Mutating a minibinder against a DUF1572 domain-containing protein

The target is a DUF1572 domain-containing protein from the Bacteroidota/Chlorobiota group.

Target sequence: MATKYTDNLRKLFRNYKSLSERAMAQLDNSQMHWRRDEHSNNVATIAKHMAGNMISRFTNFLTEDGEKPWRNRESEFDDDFSSREQLMDYWEKGWQCLFDAIEPLTDEGLDRTVKIRNEPHTVLEALNRQLTHYAYHAGQIVLLAKMQKGAEFESLSIPRGKSEEFNARMFS

Starting binder: QDLSSEDYYKMEQIMAMLMMIVDEADLTIEQLDILMDVFDFMEDDIDSDSISELFKIIEKFMNGDDDDAEDFFEDLEEFLDNR

A model of the two together, with the target as the first chain:
């Protein structure tokens, strides 16, 4: 079974997970909770929201609507974990849920239909939706880390050649 | 609201290119705020026309056609103001 596209999607999800984690690793606990202003998320609430979203979308991914009736979306923006370790455990739970769901996929399965909030998507469309969603949030995490670290921010070594690899996935 | 496969492809390219800029460039606080607003817009209100416009702005900068970072950030601010 061909896996060219699904292998690349799994790689891209792993890359955004890694980028987020390497940015967060540069932050102390207070920096994880720093807000740009009173109406903005901080790194902790963004990470919590990403994980909550993943658990909703990817639990029983092929058989249940991606918006679960038990999801408490509003609570995902509450900065209420008692420690970084508790937050990061939830983060890993979210990502594990995602990777478990997409591990068995092949390119043939990308045309299958799923629903998110009762709207039909192909599996490919749903995965692209979630990939871009987590890309935004990874970007927000990196930006918040860079705002706080300034000159001390350690480069994440995002190589220029990544765009070529990305292009090859979309144009082949 | 309905984004095509090509739209998602462009969004992923936009995100990859913006992440390179954030990682590699020495950016002022004002420039970081502009980029944060771009990321927030992409989450909330993106459509095909906005994706195409944003892609052109970033591609122009990445290709070296506009070597002045100030011009790039002015284009991003104009993009945001028109949305």
């Amino acid at each position: 079974m061909a896996t060219k596209y699904t292998d690349n999607l799994r790689k891209l999800f792993r890359n955004y997970k890694s980028l987020s984690e390497r940015a967060m690793a540069q932050l102390d606990n207070s920096q994880m909770h720093w807000r740009r202003d009173e109406h903005s998320n901080n790194v902790a609430t963004i990470a919590k929201h990403m994980a909550g979203n993943m658990i909703s979308r990817f639990t029983n991914f092929l058989t249940e609507d991606g918006e679960k009736p038990w999801r408490n979306r509003e609570s995902e923006f509450d900065d209420d974990f008692s420690s970084r370790e508790q937050l990061m455990d939830y983060w890993e739970k979210g990502w594990q849920c995602l990777f478990d769901a997409i591990e068995p996929l092949t390119d043939e399965g990308l045309d299958r239909t799923v629903k998110i909030r009762n709207e039909p998507h192909t599996v490919l469309e749903a995965l692209n939706r979630q990939l871009t969603h987590y890309a935004y949030h990874a970007g927000q995490i990196v930006l918040l880390a860079k705002m706080q670290k300034g000159a001390e921010f350690e480069s994440l070594s995002i190589p220029r050649g990544k765009s070529e690899e990305f292009n090859a996935r979309m144009f082949s | 609201q309905d984004l095509s496969s090509e739209d998602y492809y462009k969004m992923e390219q936009i995100m990859a290119m913006l992440m390179m800029i954030v990682d590699e460039a020495d950016l002022t606080i004002e420039q970081l705020d502009i980029l944060m607003d771009v990321f927030d817009f992409m989450e909330d209100d993106i459509d095909s026309d906005s994706i195409s416009e944003l892609f052109k702005i970033i591609e122009k900068f990445m290709n070296g056609d506009d070597d002045d970072a100030e011009d790039f950030f002015e284009d991003l601010e104009e993009f945001l103001d028109n949305r």

Every structure and outcome here is a computed prediction, and no binding has been measured.

Trial 1 makes E43K in the binder's second helix, where the glutamate rests against target Y136. Predicted affinity for the target worsens. The lysine still touches Y136, but binder D37 loses its salt bridge to target R36. A positive charge may be unwelcome here, and the starting design remains the parent.

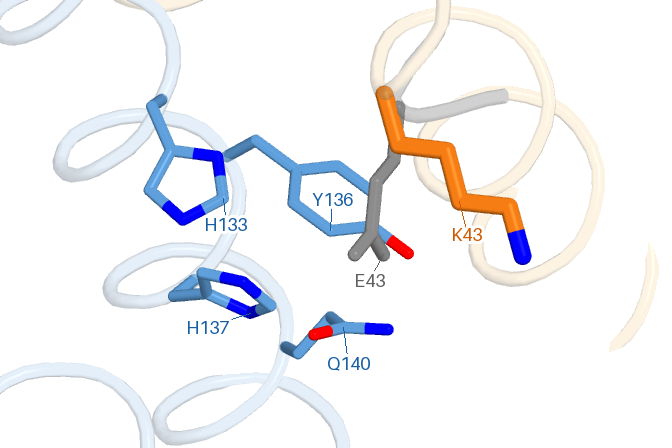
E43K beside target H133, Y136, H137 and Q140, with the old side chain gray, the new one orange and target residues blue. In every panel, a dashed line is a polar contact in that particular model; the text goes by what most predictions agree on, which may be fewer bonds.

Trial 2 is L32A+E43K, which also shortens a second-helix leucine lying against target K146 and M147. Against the parent, the pair likely loses on binding. A32 reaches only M147, and binder L35 leaves target L143. Since E43K fares worse by itself, the alanine need not be at fault.

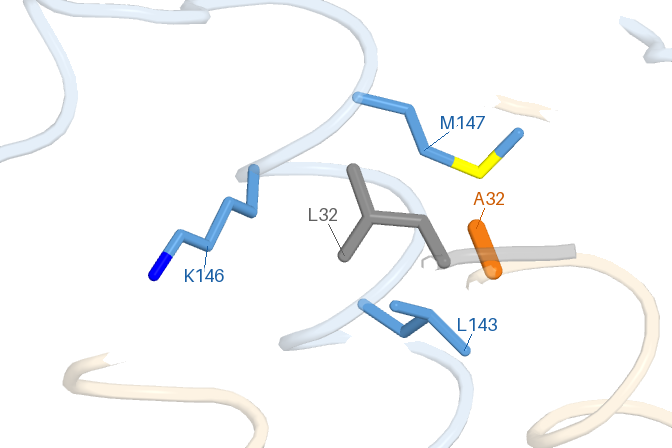
L32A with target L143, K146 and M147.

Trial 3 puts M19R in the first helix, where the methionine contacts target L19, G139, V142 and I158. The variant's affinity is estimated to be far lower than the parent's. The arginine touches only target Y16 and L19, and binder D23 stops packing against target L156. The likely problem is the cost of burying a charge in a largely nonpolar patch.

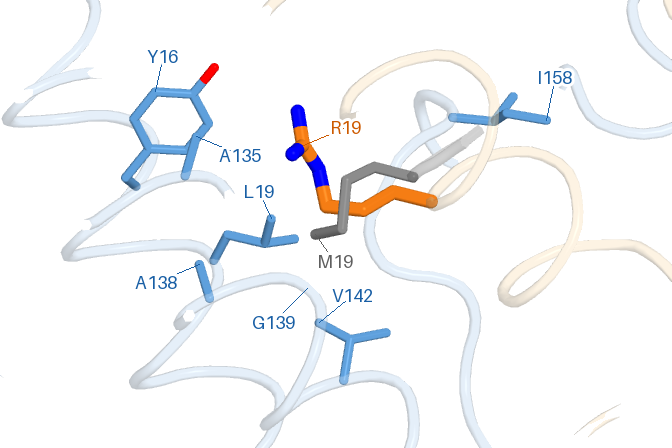
M19R among target Y16, L19, G139, V142 and I158.

Trial 4 changes the same methionine to isoleucine. Introduce M19I and you get an improvement in predicted binding, so this becomes the parent. I19 sits against target Y16 and G139, while binder L32 picks up target L143. Isoleucine keeps the site hydrophobic, and its stiffer, branched shape may fit better than flexible methionine.

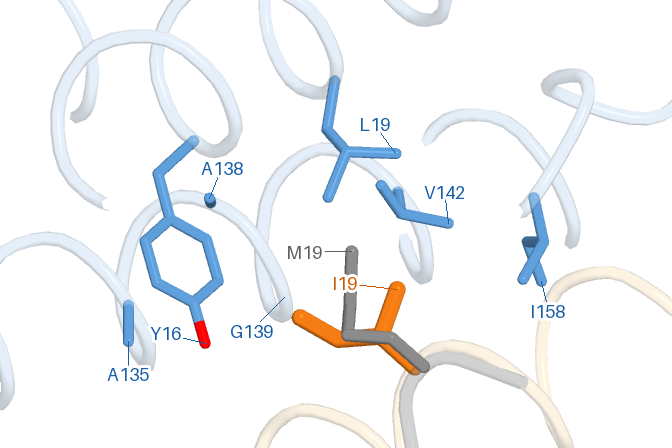
M19I among target Y16, L19, G139, V142 and I158.

Trial 5 is L32A+E43Q. In the parent, L32 touches target L143, K146 and M147, and E43 hydrogen-bonds to target Y136. Predicted affinity holds about steady, and neither mutation is kept. A32 retains only M147, while Q43 leans on Y136 without the hydrogen bond. Unless the mutations offset each other, neither the leucine nor the negative charge seems essential.

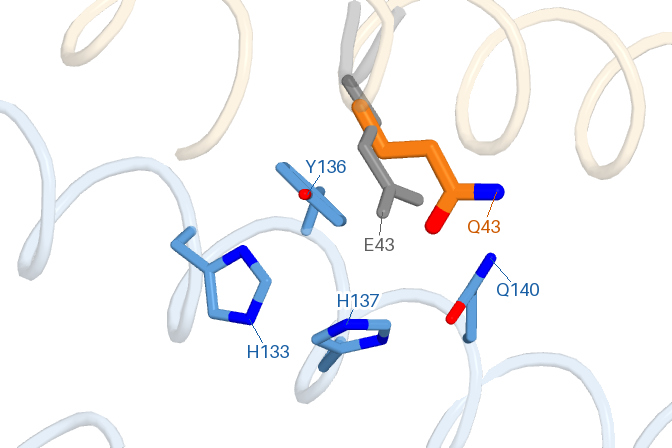
E43Q with target H133, Y136, H137 and Q140.

Trial 6 makes Q13Y at a first-helix position with no stable target contact. It likely ties with the parent on binding and is set aside. The tyrosine finds no lasting partner either, which probably explains why the added ring buys nothing.

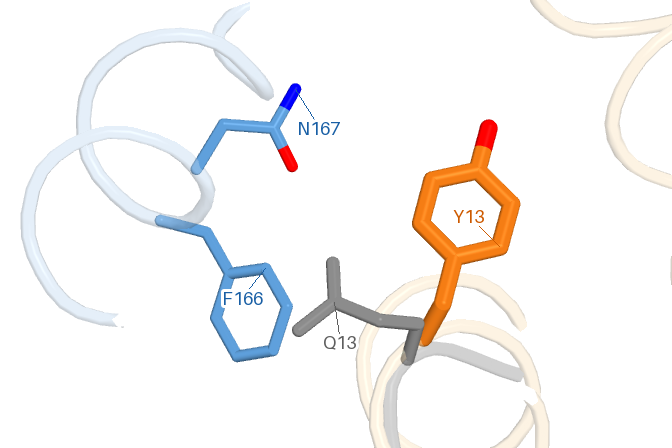
Q13Y with target F166 and N167.

Trial 7 is D23E, near the end of the first helix. The aspartate hydrogen-bonds to target S155 and the L156 backbone, and also touches target I158. Estimated affinity falls below the parent's. The glutamate keeps the L156 bond but exchanges S155 and I158 for target F153 and S157. The charge is unchanged, so this target loop seems to prefer the shorter reach of aspartate.

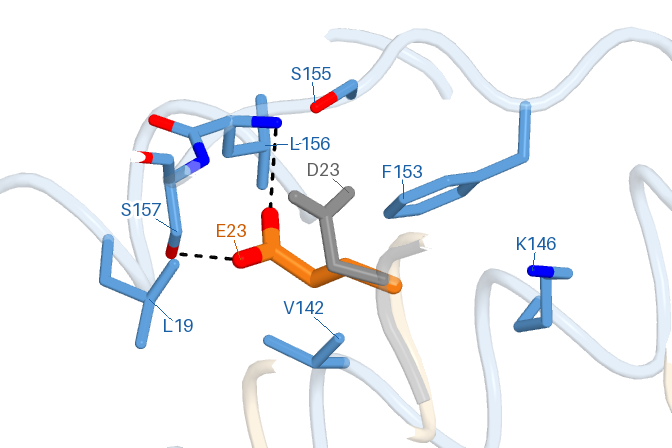
D23E with target K146, F153, S155, L156 and S157.

Trial 8 makes A25N in the loop after the first helix, where alanine touches target F171 and bonds through its backbone to target K146. The result is no real shift in predicted binding, and the parent stays. The binder repositions and N25 loses F171, but the K146 bond survives, plausibly because it needs no particular side chain.

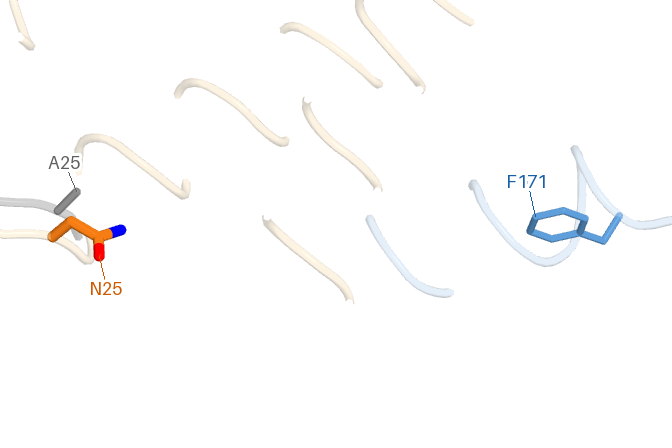
A25N with target F171.

Trial 9, D23Q+D37E, changes the aspartate at the target's S155 loop and a second-helix aspartate that only grazes target R36. Modelled affinity drops. Q23 bonds to the backbone of target L156 and S157 but loses S155 and I158, while E37 has no stable contact. The resemblance to D23E suggests that extra length at 23 is the trouble, though the mutations are not separated.

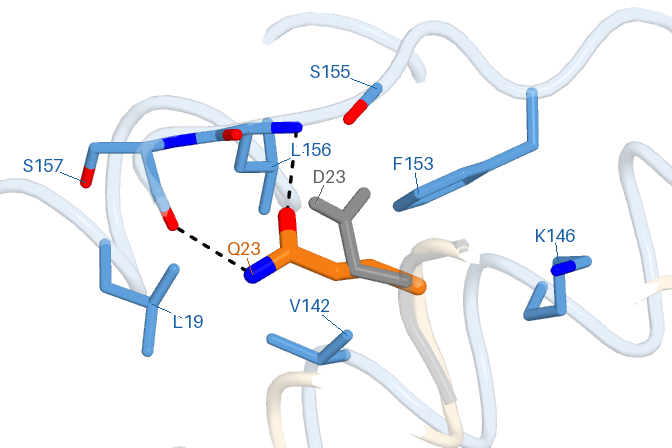
D23Q with target K146, F153, S155, L156 and S157.

Trial 10 is E12L, replacing a first-helix glutamate that hydrogen-bonds to target Y16. Against the parent it is a likely draw on binding, and it is not kept. The leucine lies against target L131, T132 and F166, while binder E24 loses its bond to target S155. New nonpolar contact may roughly repay the lost hydrogen bonds.

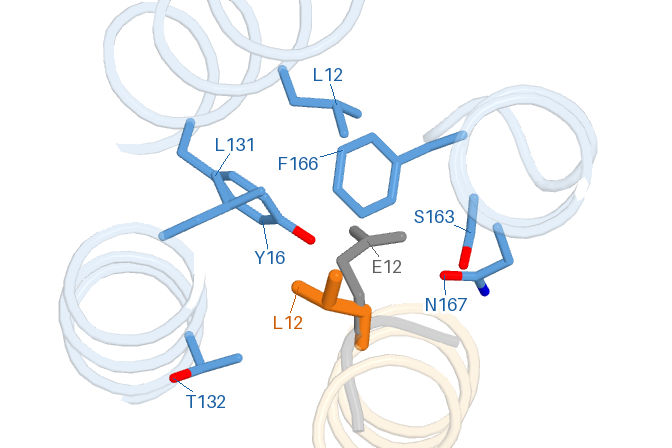
E12L with target Y16, L131, T132 and F166.

Trial 11 makes D40R in the second helix, where the aspartate hydrogen-bonds to target Q140. Affinity is estimated to be close to that of the parent, which stays. The arginine merely brushes target S40 and Y136. Tolerating both a lost bond and a reversed charge suggests that this position contributes little.

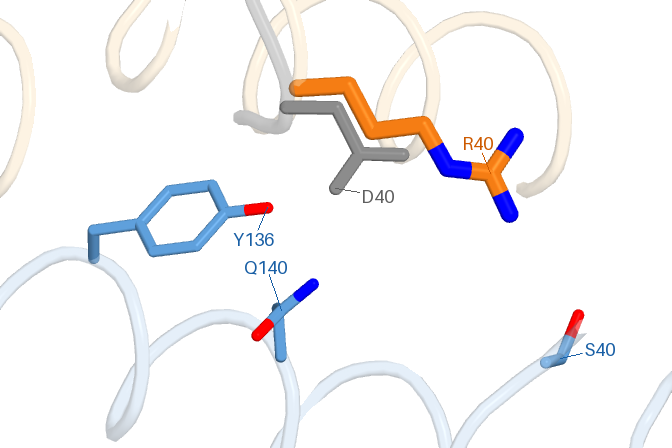
D40R with target S40, Y136 and Q140.

Trial 12 is I19V, trimming the isoleucine that sits against target Y16 and G139. Make this change and predicted binding declines. The valine loses both and touches only target L19. It is just as branched and still nonpolar, so it is probably too small to fill the site.

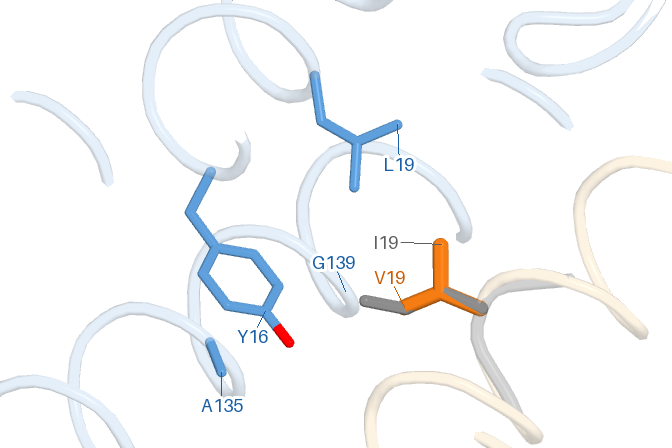
I19V with target Y16, L19, A135 and G139.

Trial 13 is A16V+E43L. Binder A16, in the first helix, just skims target Y16, while E43 hydrogen-bonds to target Y136. Predicted affinity improves, and the pair is carried forward. The binder shifts, with L43 nestling against target H133, Y136, H137 and Q140, and binder M11 also meeting Y136. V16 has no lasting target contact. Leucine against those rings is an attractive explanation, but neither mutation is tried alone.

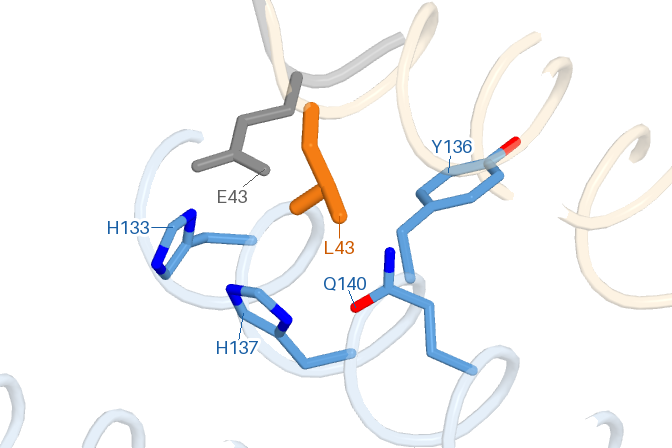
E43L with target H133, Y136, H137 and Q140.

Trial 14 makes M15A in the first helix, cutting back a methionine that contacts target Y16, A135, Y136 and G139. It likely beats the parent on binding and takes its place. A15 keeps only Y136, including a backbone hydrogen bond. The binder moves again: its V22, L32 and M62 gain target V142, L143 and F166 respectively, though some other contacts go. Removing bulk may let the helices settle more comfortably.

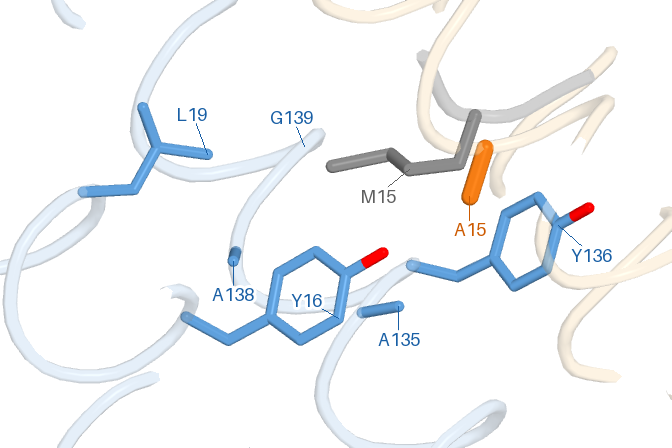
M15A with target Y16, A135, Y136 and G139.

Trial 15 tries Q13Y on this new parent, whose glutamine still has no stable target contact. Estimated affinity is about level with the parent's, so the mutation is left out. Y13 also stays clear of the target. Binder Y9 gains target F166, N167 and M170 as binder M62 loses F166, a rearrangement with no apparent net benefit.

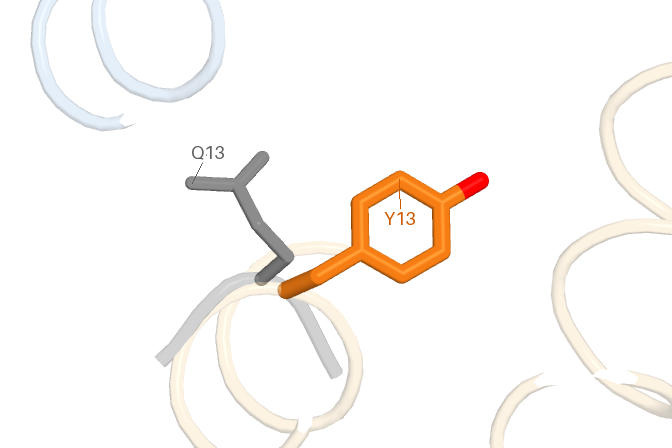
Q13Y, with no target residue near enough to draw.

Trial 16 is S5L+F39L. S5, early in the first helix, has no steady partner, while F39 in the second lies against target Y136, G139, Q140 and L143. Introduce both and expected binding hardly moves, so the parent stands. L5 reaches target L124 and E125, and L39 keeps the phenylalanine's partners. An aromatic ring may be unnecessary at 39, although a gain at 5 could mask a loss.

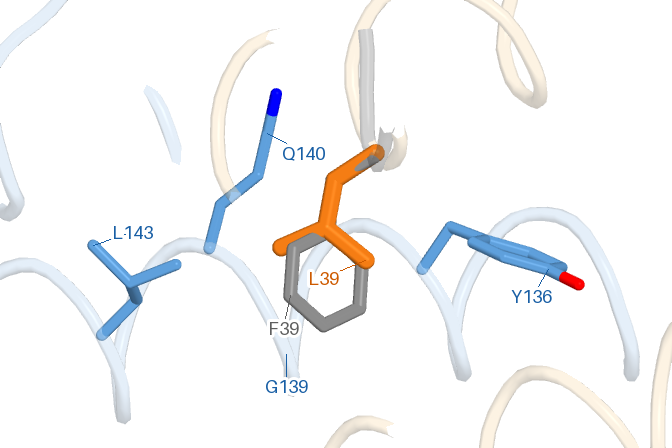
F39L with target Y136, G139, Q140 and L143.

The best design overall comes from trial 14 and carries M15A+A16V+M19I+E43L. It is predicted to bind far better than the starting binder, with a confidently modelled interface.

Final binder: QDLSSEDYYKMEQIAVMLIMIVDEADLTIEQLDILMDVFDFMLDDIDSDSISELFKIIEKFMNGDDDDAEDFFEDLEEFLDNR

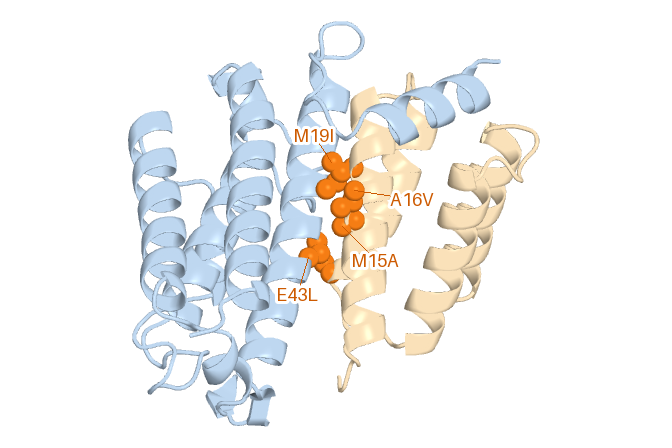
The final complex, with the target pale blue, the binder pale orange and side chains that differ from the start as orange spheres.

The predictions favor a mostly hydrophobic face, formed by the binder's first two helices, laid along the target helix that bears Y136, G139, Q140 and L143. Binder M11, V22, M36 and F39 supply much of that packing, though of these only F39 is varied. Size matters within this face: position 19 does best with isoleucine, and position 15 does better with alanine than methionine. Leucine at 43, against target Y136 and its neighboring histidines, is favored at least in company with valine at 16.

Among polar contacts, the predictions favor a short aspartate at binder position 23, bonding to target S155 and the L156 backbone, with the nearby binder backbone holding target K146. They argue against arginine or valine at binder position 19, lysine at 43 and longer side chains at 23. The substitutions tried at 12, 13, 25 and 40 leave predicted binding about where it is, and added contacts alone are no guarantee of a gain.